Q: The target is an archaeal L-threonylcarbamoyladenylate synthase, with this sequence: MISITEARKEIQNGRIVVYPTDTVWGMGCDPFNQTAVEKLFQVKGKEEDGLSIMLNHSSIIGDYCDVNQAAEKIIKEFLPGPITLILRSKRTFAKGVTRDGNIAVRIPSNRTALELAKESPVITTSVNKHNSEIVKSMDEAILTFGSQCVYLDGEKPMGIESTIIDLTQDKPEIKRIGALYSSILEGIIEF

The starting minibinder is: MIAEQFMEAGVDLELFLKQYKAYRRKWKKQLENGEITYDEFIQKQGEVARRLVEENIERYRRQ

Predicted structure:
Amino acid sequence: MISITEARKEIQNGRIVVYPTDTVWGMGCDPFNQTAVEKLFQVKGKEEDGLSIMLNHSSIIGDYCDVNQAAEKIIKEFLPGPITLILRSKRTFAKGVTRDGNIAVRIPSNRTALELAKESPVITTSVNKHNSEIVKSMDEAILTFGSQCVYLDGEKPMGIESTIIDLTQDKPEIKRIGALYSSILEGIIEF
Amino acid sequence: MIAEQFMEAGVDLELFLKQYKAYRRKWKKQLENGEITYDEFIQKQGEVARRLVEENIERYRRQ
Repeated sequence: MISITEARKEIQNGRIVVYPTDTVWGMGCDPFNQTAVEKLFQVKGKEEDGLSIMLNHSSIIGDYCDVNQAAEKIIKEFLPGPITLILRSKRTFAKGVTRDGNIAVRIPSNRTALELAKESPVITTSVNKHNSEIVKSMDEAILTFGSQCVYLDGEKPMGIESTIIDLTQDKPEIKRIGALYSSILEGIIEF
Repeated sequence: MIAEQFMEAGVDLELFLKQYKAYRRKWKKQLENGEITYDEFIQKQGEVARRLVEENIERYRRQ
């Protein structure tokens, strides 16, 4: 296991770090480093899907993404927390991080994850090989990825994936039902 | 589909969401009122989420 300071340095050096989030174990790298992102896809065995950026605080979302009225309401009510927002990107990231100019954003309710992203955004995606179940422990992550990743331990995730909502179109669209699914979310969005 | 996966893992999703939202709403107000810090809010959410999932799994095993 490494420290948070060491983990940030590994991210800066293009390494893939496994770390806890509020929902499930996460793995990621520098979203601006093309080589790191390509390595992440190779390690997972998957092409160009399922990446989010993790931000340290909601106040900086507007530096990276367009924030419409629906997004403002959800951010105020549910972040930090187990919800993923798909928003229009305002920044140029490494290829594979955005999809059609859009990007998925997380601000996890987990101290270790937020400290990892304290100085710059960090990629977050589930810890699994493509088409395999998400790991349920740090030990399982180590067994799966070995020396291909570096491992930052912390407070254990709850084990339930985030709810994903697409806020890039005229009508908000729930892409995945997970934690924080509720009539409150639907009422705020007004489908 | 997701609800079925949670029940197979011993997690009652509806019960979890009800309990989690109640705790989150309480602490969100405390954060907004300055009664707890941002760091404390993060810690409380993580702790309760883990506890509720574990309690749900344990309840399922007893049945």

A: All structures and binding effects here are predictions rather than measurements, and they may be mistaken.

Q: What happens with F6I and F16V together in the binder?

A: Predicted binding is reduced. In the template, meaning the best design so far, F6 in helix 1 rests on target I160, and F16 in helix 2 covers target M158 and I160. Smaller, branched side chains may not reach this hydrophobic loop, but the candidate cannot be placed reliably, and neither mutation can be blamed alone.

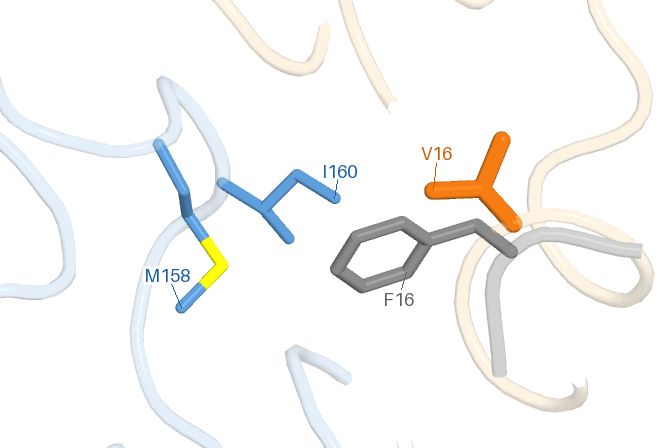
F16V beside target M158 and I160, with the old side chain gray, the new one orange and target residues blue. The close-ups each come from a single predicted structure, whose polar contacts are dashed; the description keeps to bonds found in a majority of the models.

Q: How about Y20F with G46N?

A: The pair is predicted to be damaging. Binder Y20 lies against target P82 and L180, while G46 in helix 3 grazes target S109. One mutation removes a hydroxyl, and the other adds a side chain where room may be scarce. Without a dependable model of the complex, either could be responsible.

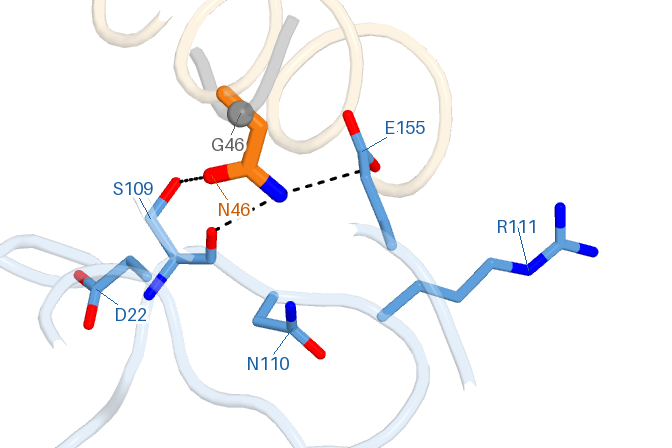
G46N near target D22, S109, N110, R111 and E155.

Q: What does R24L do?

A: It reduces predicted binding. From helix 2, R24 hydrogen-bonds to the target backbone at E77, F78 and P80 and leans on F78. A leucine side chain cannot donate those bonds, which may matter in this template, though the new arrangement is uncertain.

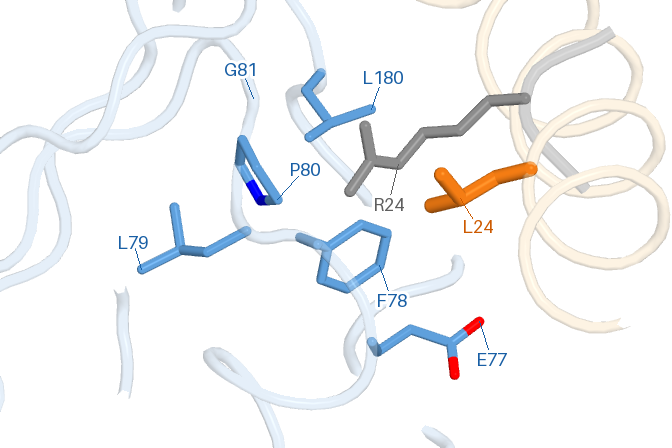
R24L with target E77, F78, L79, P80, G81 and L180.

Q: And F16M by itself?

A: Predicted binding is reduced, and no trustworthy pose emerges. Methionine is hydrophobic, but it is flexible and lacks a flat ring. The inference is that target M158 and I160 favor the shape of phenylalanine as well as its greasiness.

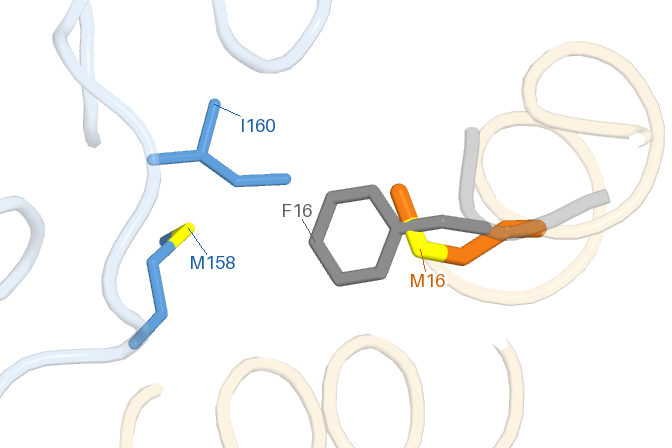
F16M next to target M158 and I160.

Q: How does Y38H fare?

A: This mutation is predicted to be damaging. Y38 in helix 3 sits against target H57 and P80. The smaller, more polar histidine may cover that surface less well, although its own contacts cannot be read with confidence.

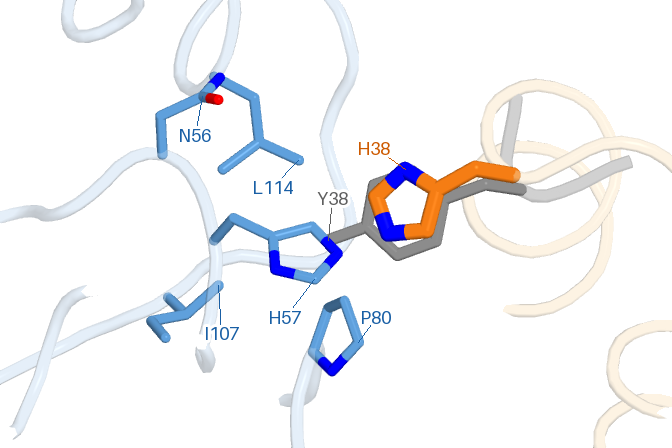
Y38H among target N56, H57, P80, I107 and L114.

Q: What if Y38M is combined with R50K?

A: Predicted binding is reduced, so the starting design remains the template. Besides losing the ring at 38, the binder gives up a helix 3 arginine that runs along target E155, K156 and P157, forming a salt bridge with E155 and a hydrogen bond to the K156 backbone. The candidate has no reliable placement, and the two effects cannot be separated here.

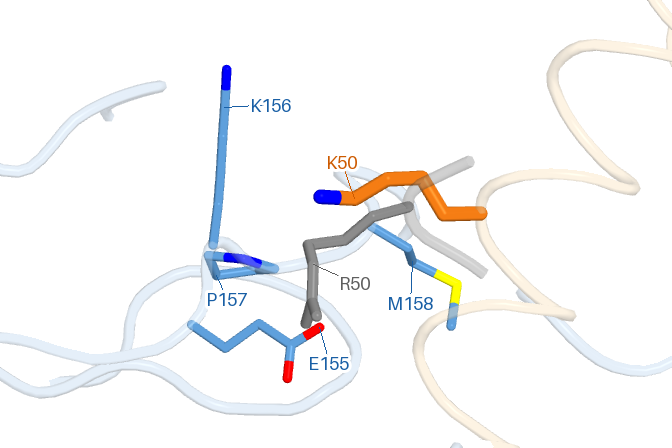
R50K alongside target E155, K156, P157 and M158.

Q: What comes of L17G?

A: Predicted binding is greatly improved, and this candidate becomes the template. L17 in helix 2 presses on target A179 and Y181, whereas glycine only brushes target L180 and S183. The binder shifts: its F6 moves from target I160 to Y181, its F16 and V53 also leave I160, and its E8 meets I160 and hydrogen-bonds to the target E161 backbone. Glycine usually costs helix stability, so a plausible reading is that leucine's bulk obstructs a better overall fit.

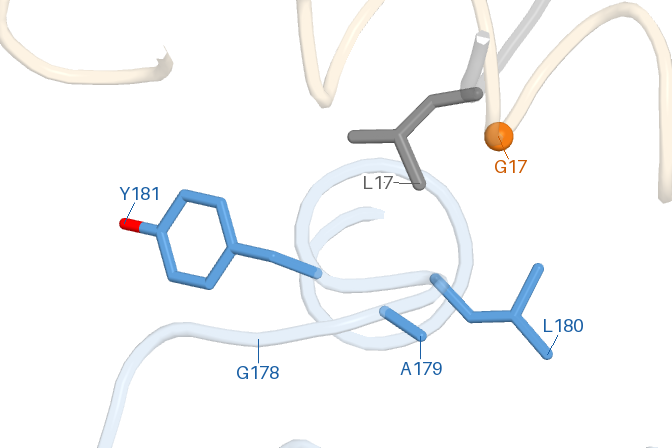
L17G facing target G178, A179, L180 and Y181.

Q: What about I2N with R59K?

A: Predicted binding is essentially unchanged, and neither mutation is kept. Binder I2 has no persistent contact in the template, N2 just reaches target E161, and position 59 has no lasting partner either way. The pose moves, bringing binder E14 to target Y181 and S183 and binder F16 to target A179, while the recent contacts of F6 and E8 disappear. These exchanges may cancel out.

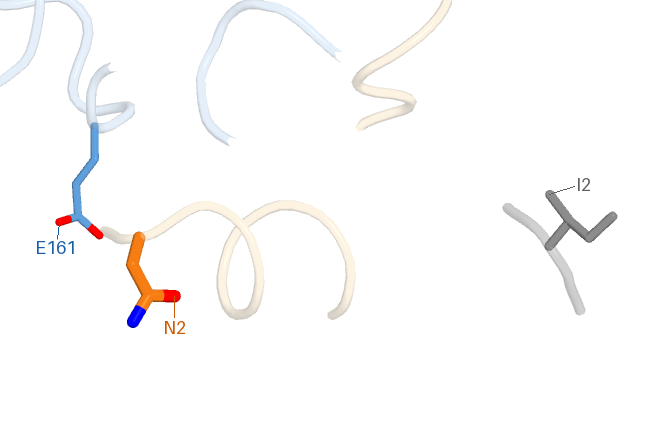
I2N near target E161, with the old binder superimposed on the new pose.

Q: And R50N together with V53L?

A: They are predicted to be severely damaging. In the template, both helix 3 residues lie against target M158, and R50 also contacts target K156 and hydrogen-bonds to its backbone. Asparagine may be too short for that, or leucine too bulky beside M158. No credible pose is available to decide between them.

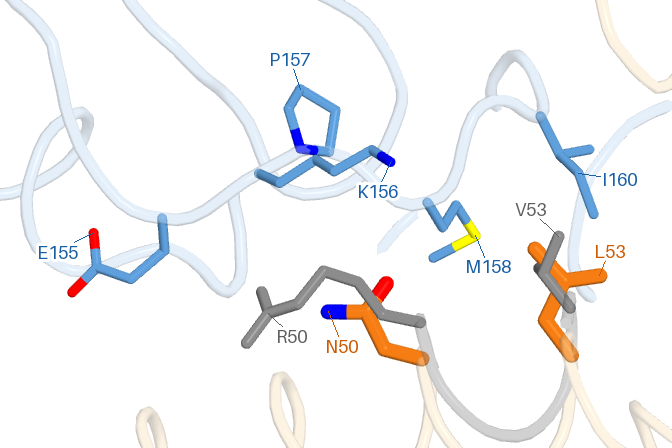
R50N and V53L with target E155, K156, P157, M158 and I160.

Q: How do I42V and Q45L affect things?

A: Predicted binding is improved, and both pass into the template. In helix 3, V42 keeps isoleucine's contacts with target S109, N110, R111 and L114 but lets go of P80. L45 rests on target S109, as glutamine does. Elsewhere, binder F6 returns from target Y181 to I160 as binder E8 loses its contacts, and binder L13 and F16 meet target Y181 and A179, respectively. A trimmer, less polar helix face may seat better, but the credit belongs to the pair.

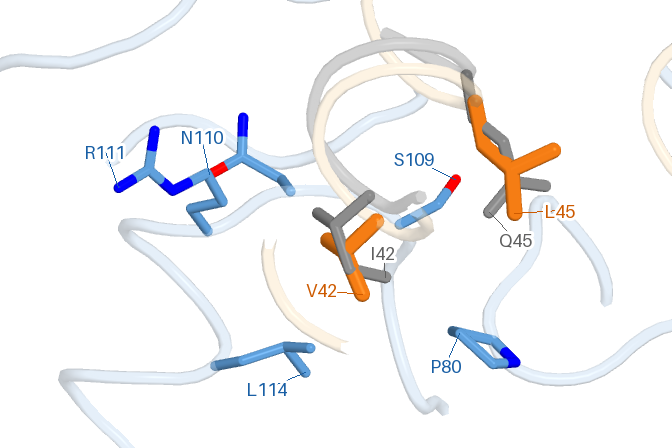
I42V and Q45L against target P80, S109, N110, R111 and L114.

Q: What is the effect of R24V with A49M?

A: The combination is predicted to be tolerated, with no clear gain, so the template stays. V24 touches only target E77, giving up arginine's hydrogen bonds to the backbone of E77, L79 and P80. In helix 3, M49 extends alanine's contact with target M158 to D22 and P82, and binder Y20 gains hydrogen bonds to target S109 and the P80 backbone. These gains may offset the lost arginine, though the template also differs from the one that received R24L.

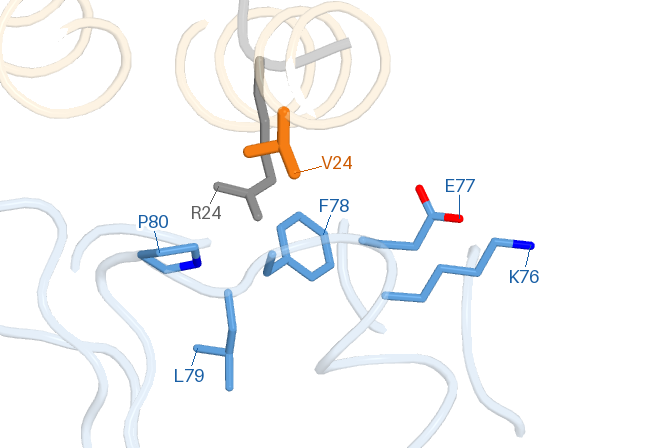
R24V beside target K76, E77, F78, L79 and P80.

Q: And K21L?

A: It leaves predicted binding about unchanged and is not carried forward. K21 in helix 2 skims target E77, I184 and I188, while leucine settles on target F78 and L180. The hydrophobic match looks sensible, and the contacts do not explain why it brings no benefit.

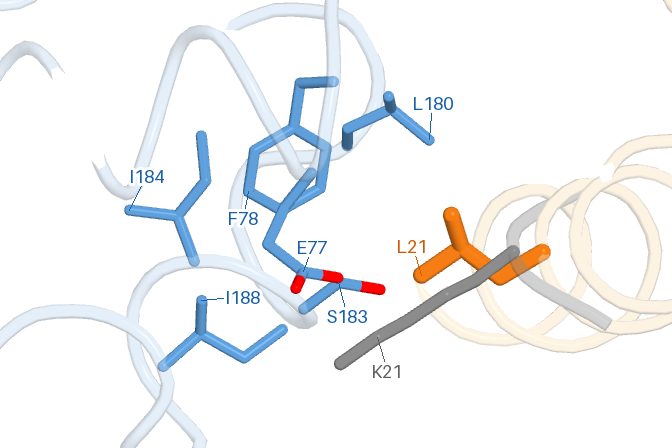
K21L among target E77, F78, L180, S183, I184 and I188.

Q: What happens with I2T and F6A?

A: Together they are predicted to be advantageous, giving a new template. Their own partners stay the same: position 2 grazes target E161, and position 6 rests on target I160. Nearby, however, binder M1 now lies on target G159 and I160, and binder A3 on target G178, while farther off binder F41 loosens from target P80. Smaller side chains may let the N-terminus approach more closely, though neither mutation is seen alone.

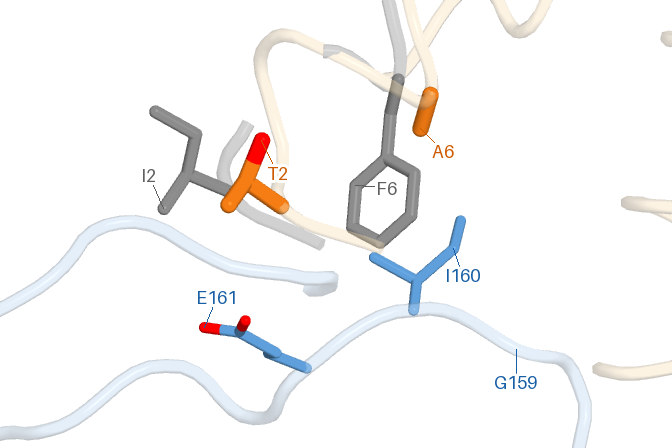
F6A and I2T near target G159, I160 and E161.

Q: How does L13Y turn out?

A: Predicted binding is reduced, so leucine stays. Tyrosine keeps this helix 2 position's contact with target Y181 and adds G178, and binder E14 gains contacts with target S182 and S183. But binder F16 comes off target M158 and A179, and binder Y20 off target P82. The larger residue seems to trade central aromatic packing for peripheral contacts.

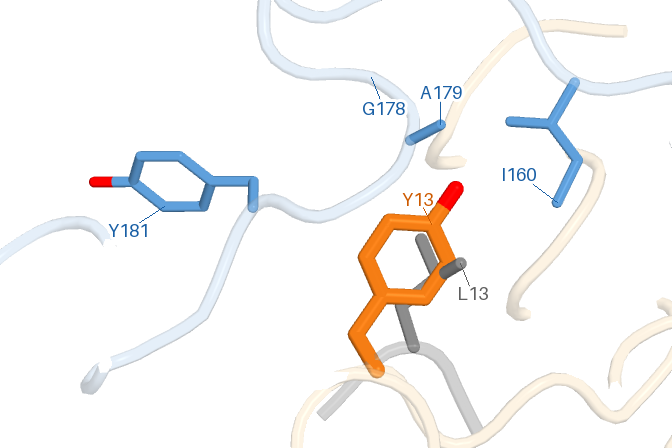
L13Y with target I160, G178, A179 and Y181.

Q: What about R50K alone?

A: It is predicted to be tolerated, leaving the template as it is. Lysine lies along target K156, P157 and M158 just as arginine does, and binder E14 picks up a hydrogen bond to target S183. Either long, positive side chain appears to serve. That casts suspicion on Y38M in the earlier pair, although the template has changed since.

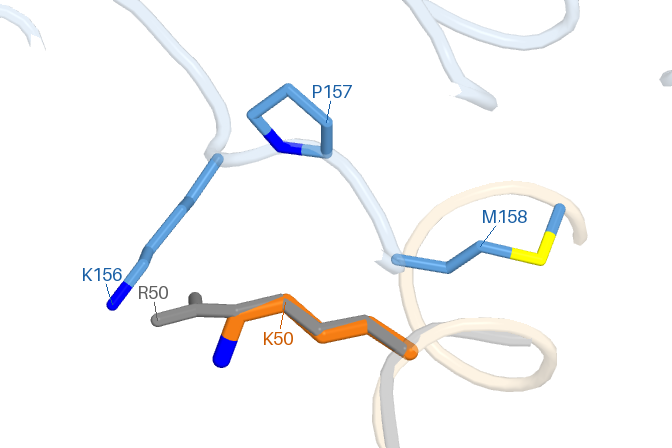
R50K along target K156, P157 and M158.

Q: And Y38Q with F41Y?

A: Predicted binding is roughly unchanged, and the pair is not adopted. Binder Y38 covers target H57, P80 and L114, whereas glutamine only skims H57 and P80. A helical turn away, Y41 sits on P80, which F41 hardly reaches, and binder R24 adds a hydrogen bond to the target F78 backbone. One ring may stand in for the other, a support the earlier candidates at 38 do not add.

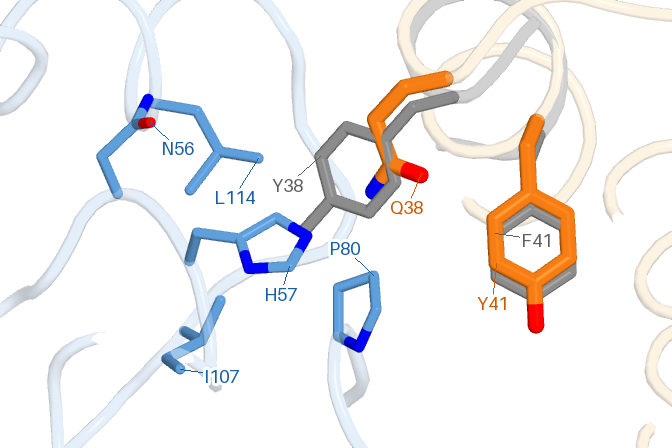
Y38Q and F41Y by target N56, H57, P80, I107 and L114.

Q: Which design is best overall?

A: The one carrying I2T, F6A, L17G, I42V and Q45L. Its predicted binding is greatly improved over the start, and its interface is modelled with confidence. Its sequence is: MTAEQAMEAGVDLELFGKQYKAYRRKWKKQLENGEITYDEFVQKLGEVARRLVEENIERYRRQ

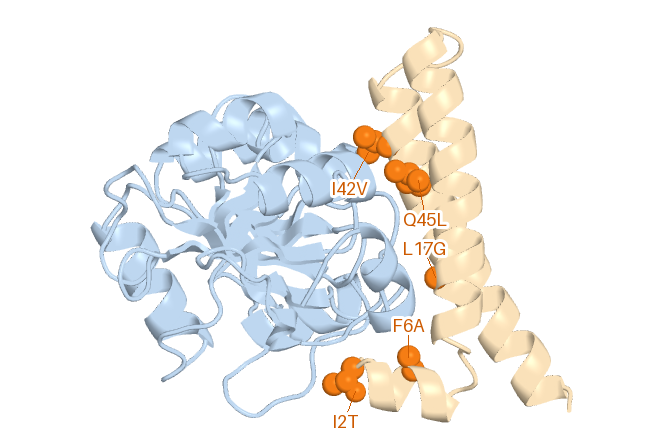
The whole final complex, with the target pale blue, the binder pale orange and side chains that differ from the start as orange spheres.

Q: What does this target want from a binder?

A: The predictions favor hydrophobic packing from helices 2 and 3, with long, basic side chains alongside. On helix 2, that means aromatic F16 on target M158 and A179, aromatic Y20 on target P82 and L180, and medium-sized L13 on target Y181. Binder R24 and K28 hydrogen-bond to the target backbone between K76 and P80.

On helix 3, they favor a tyrosine near target P80, at 38 or perhaps 41, and the aliphatic pair V42 and L45 around target S109. Binder A49 and V53 rest on target M158, binder D39 forms a salt bridge with target R111, and position 50 suits arginine or lysine.

Small residues are favored elsewhere: glycine at 17 above all, and threonine at 2 with alanine at 6, in a design where binder M1 pairs backbone to backbone with target G159 and E161. The predictions argue against leucine at 17, tyrosine at 13, losing the ring at 16, combining R50N with V53L or Y20F with G46N, and removing R24 or Y38 without compensating contacts.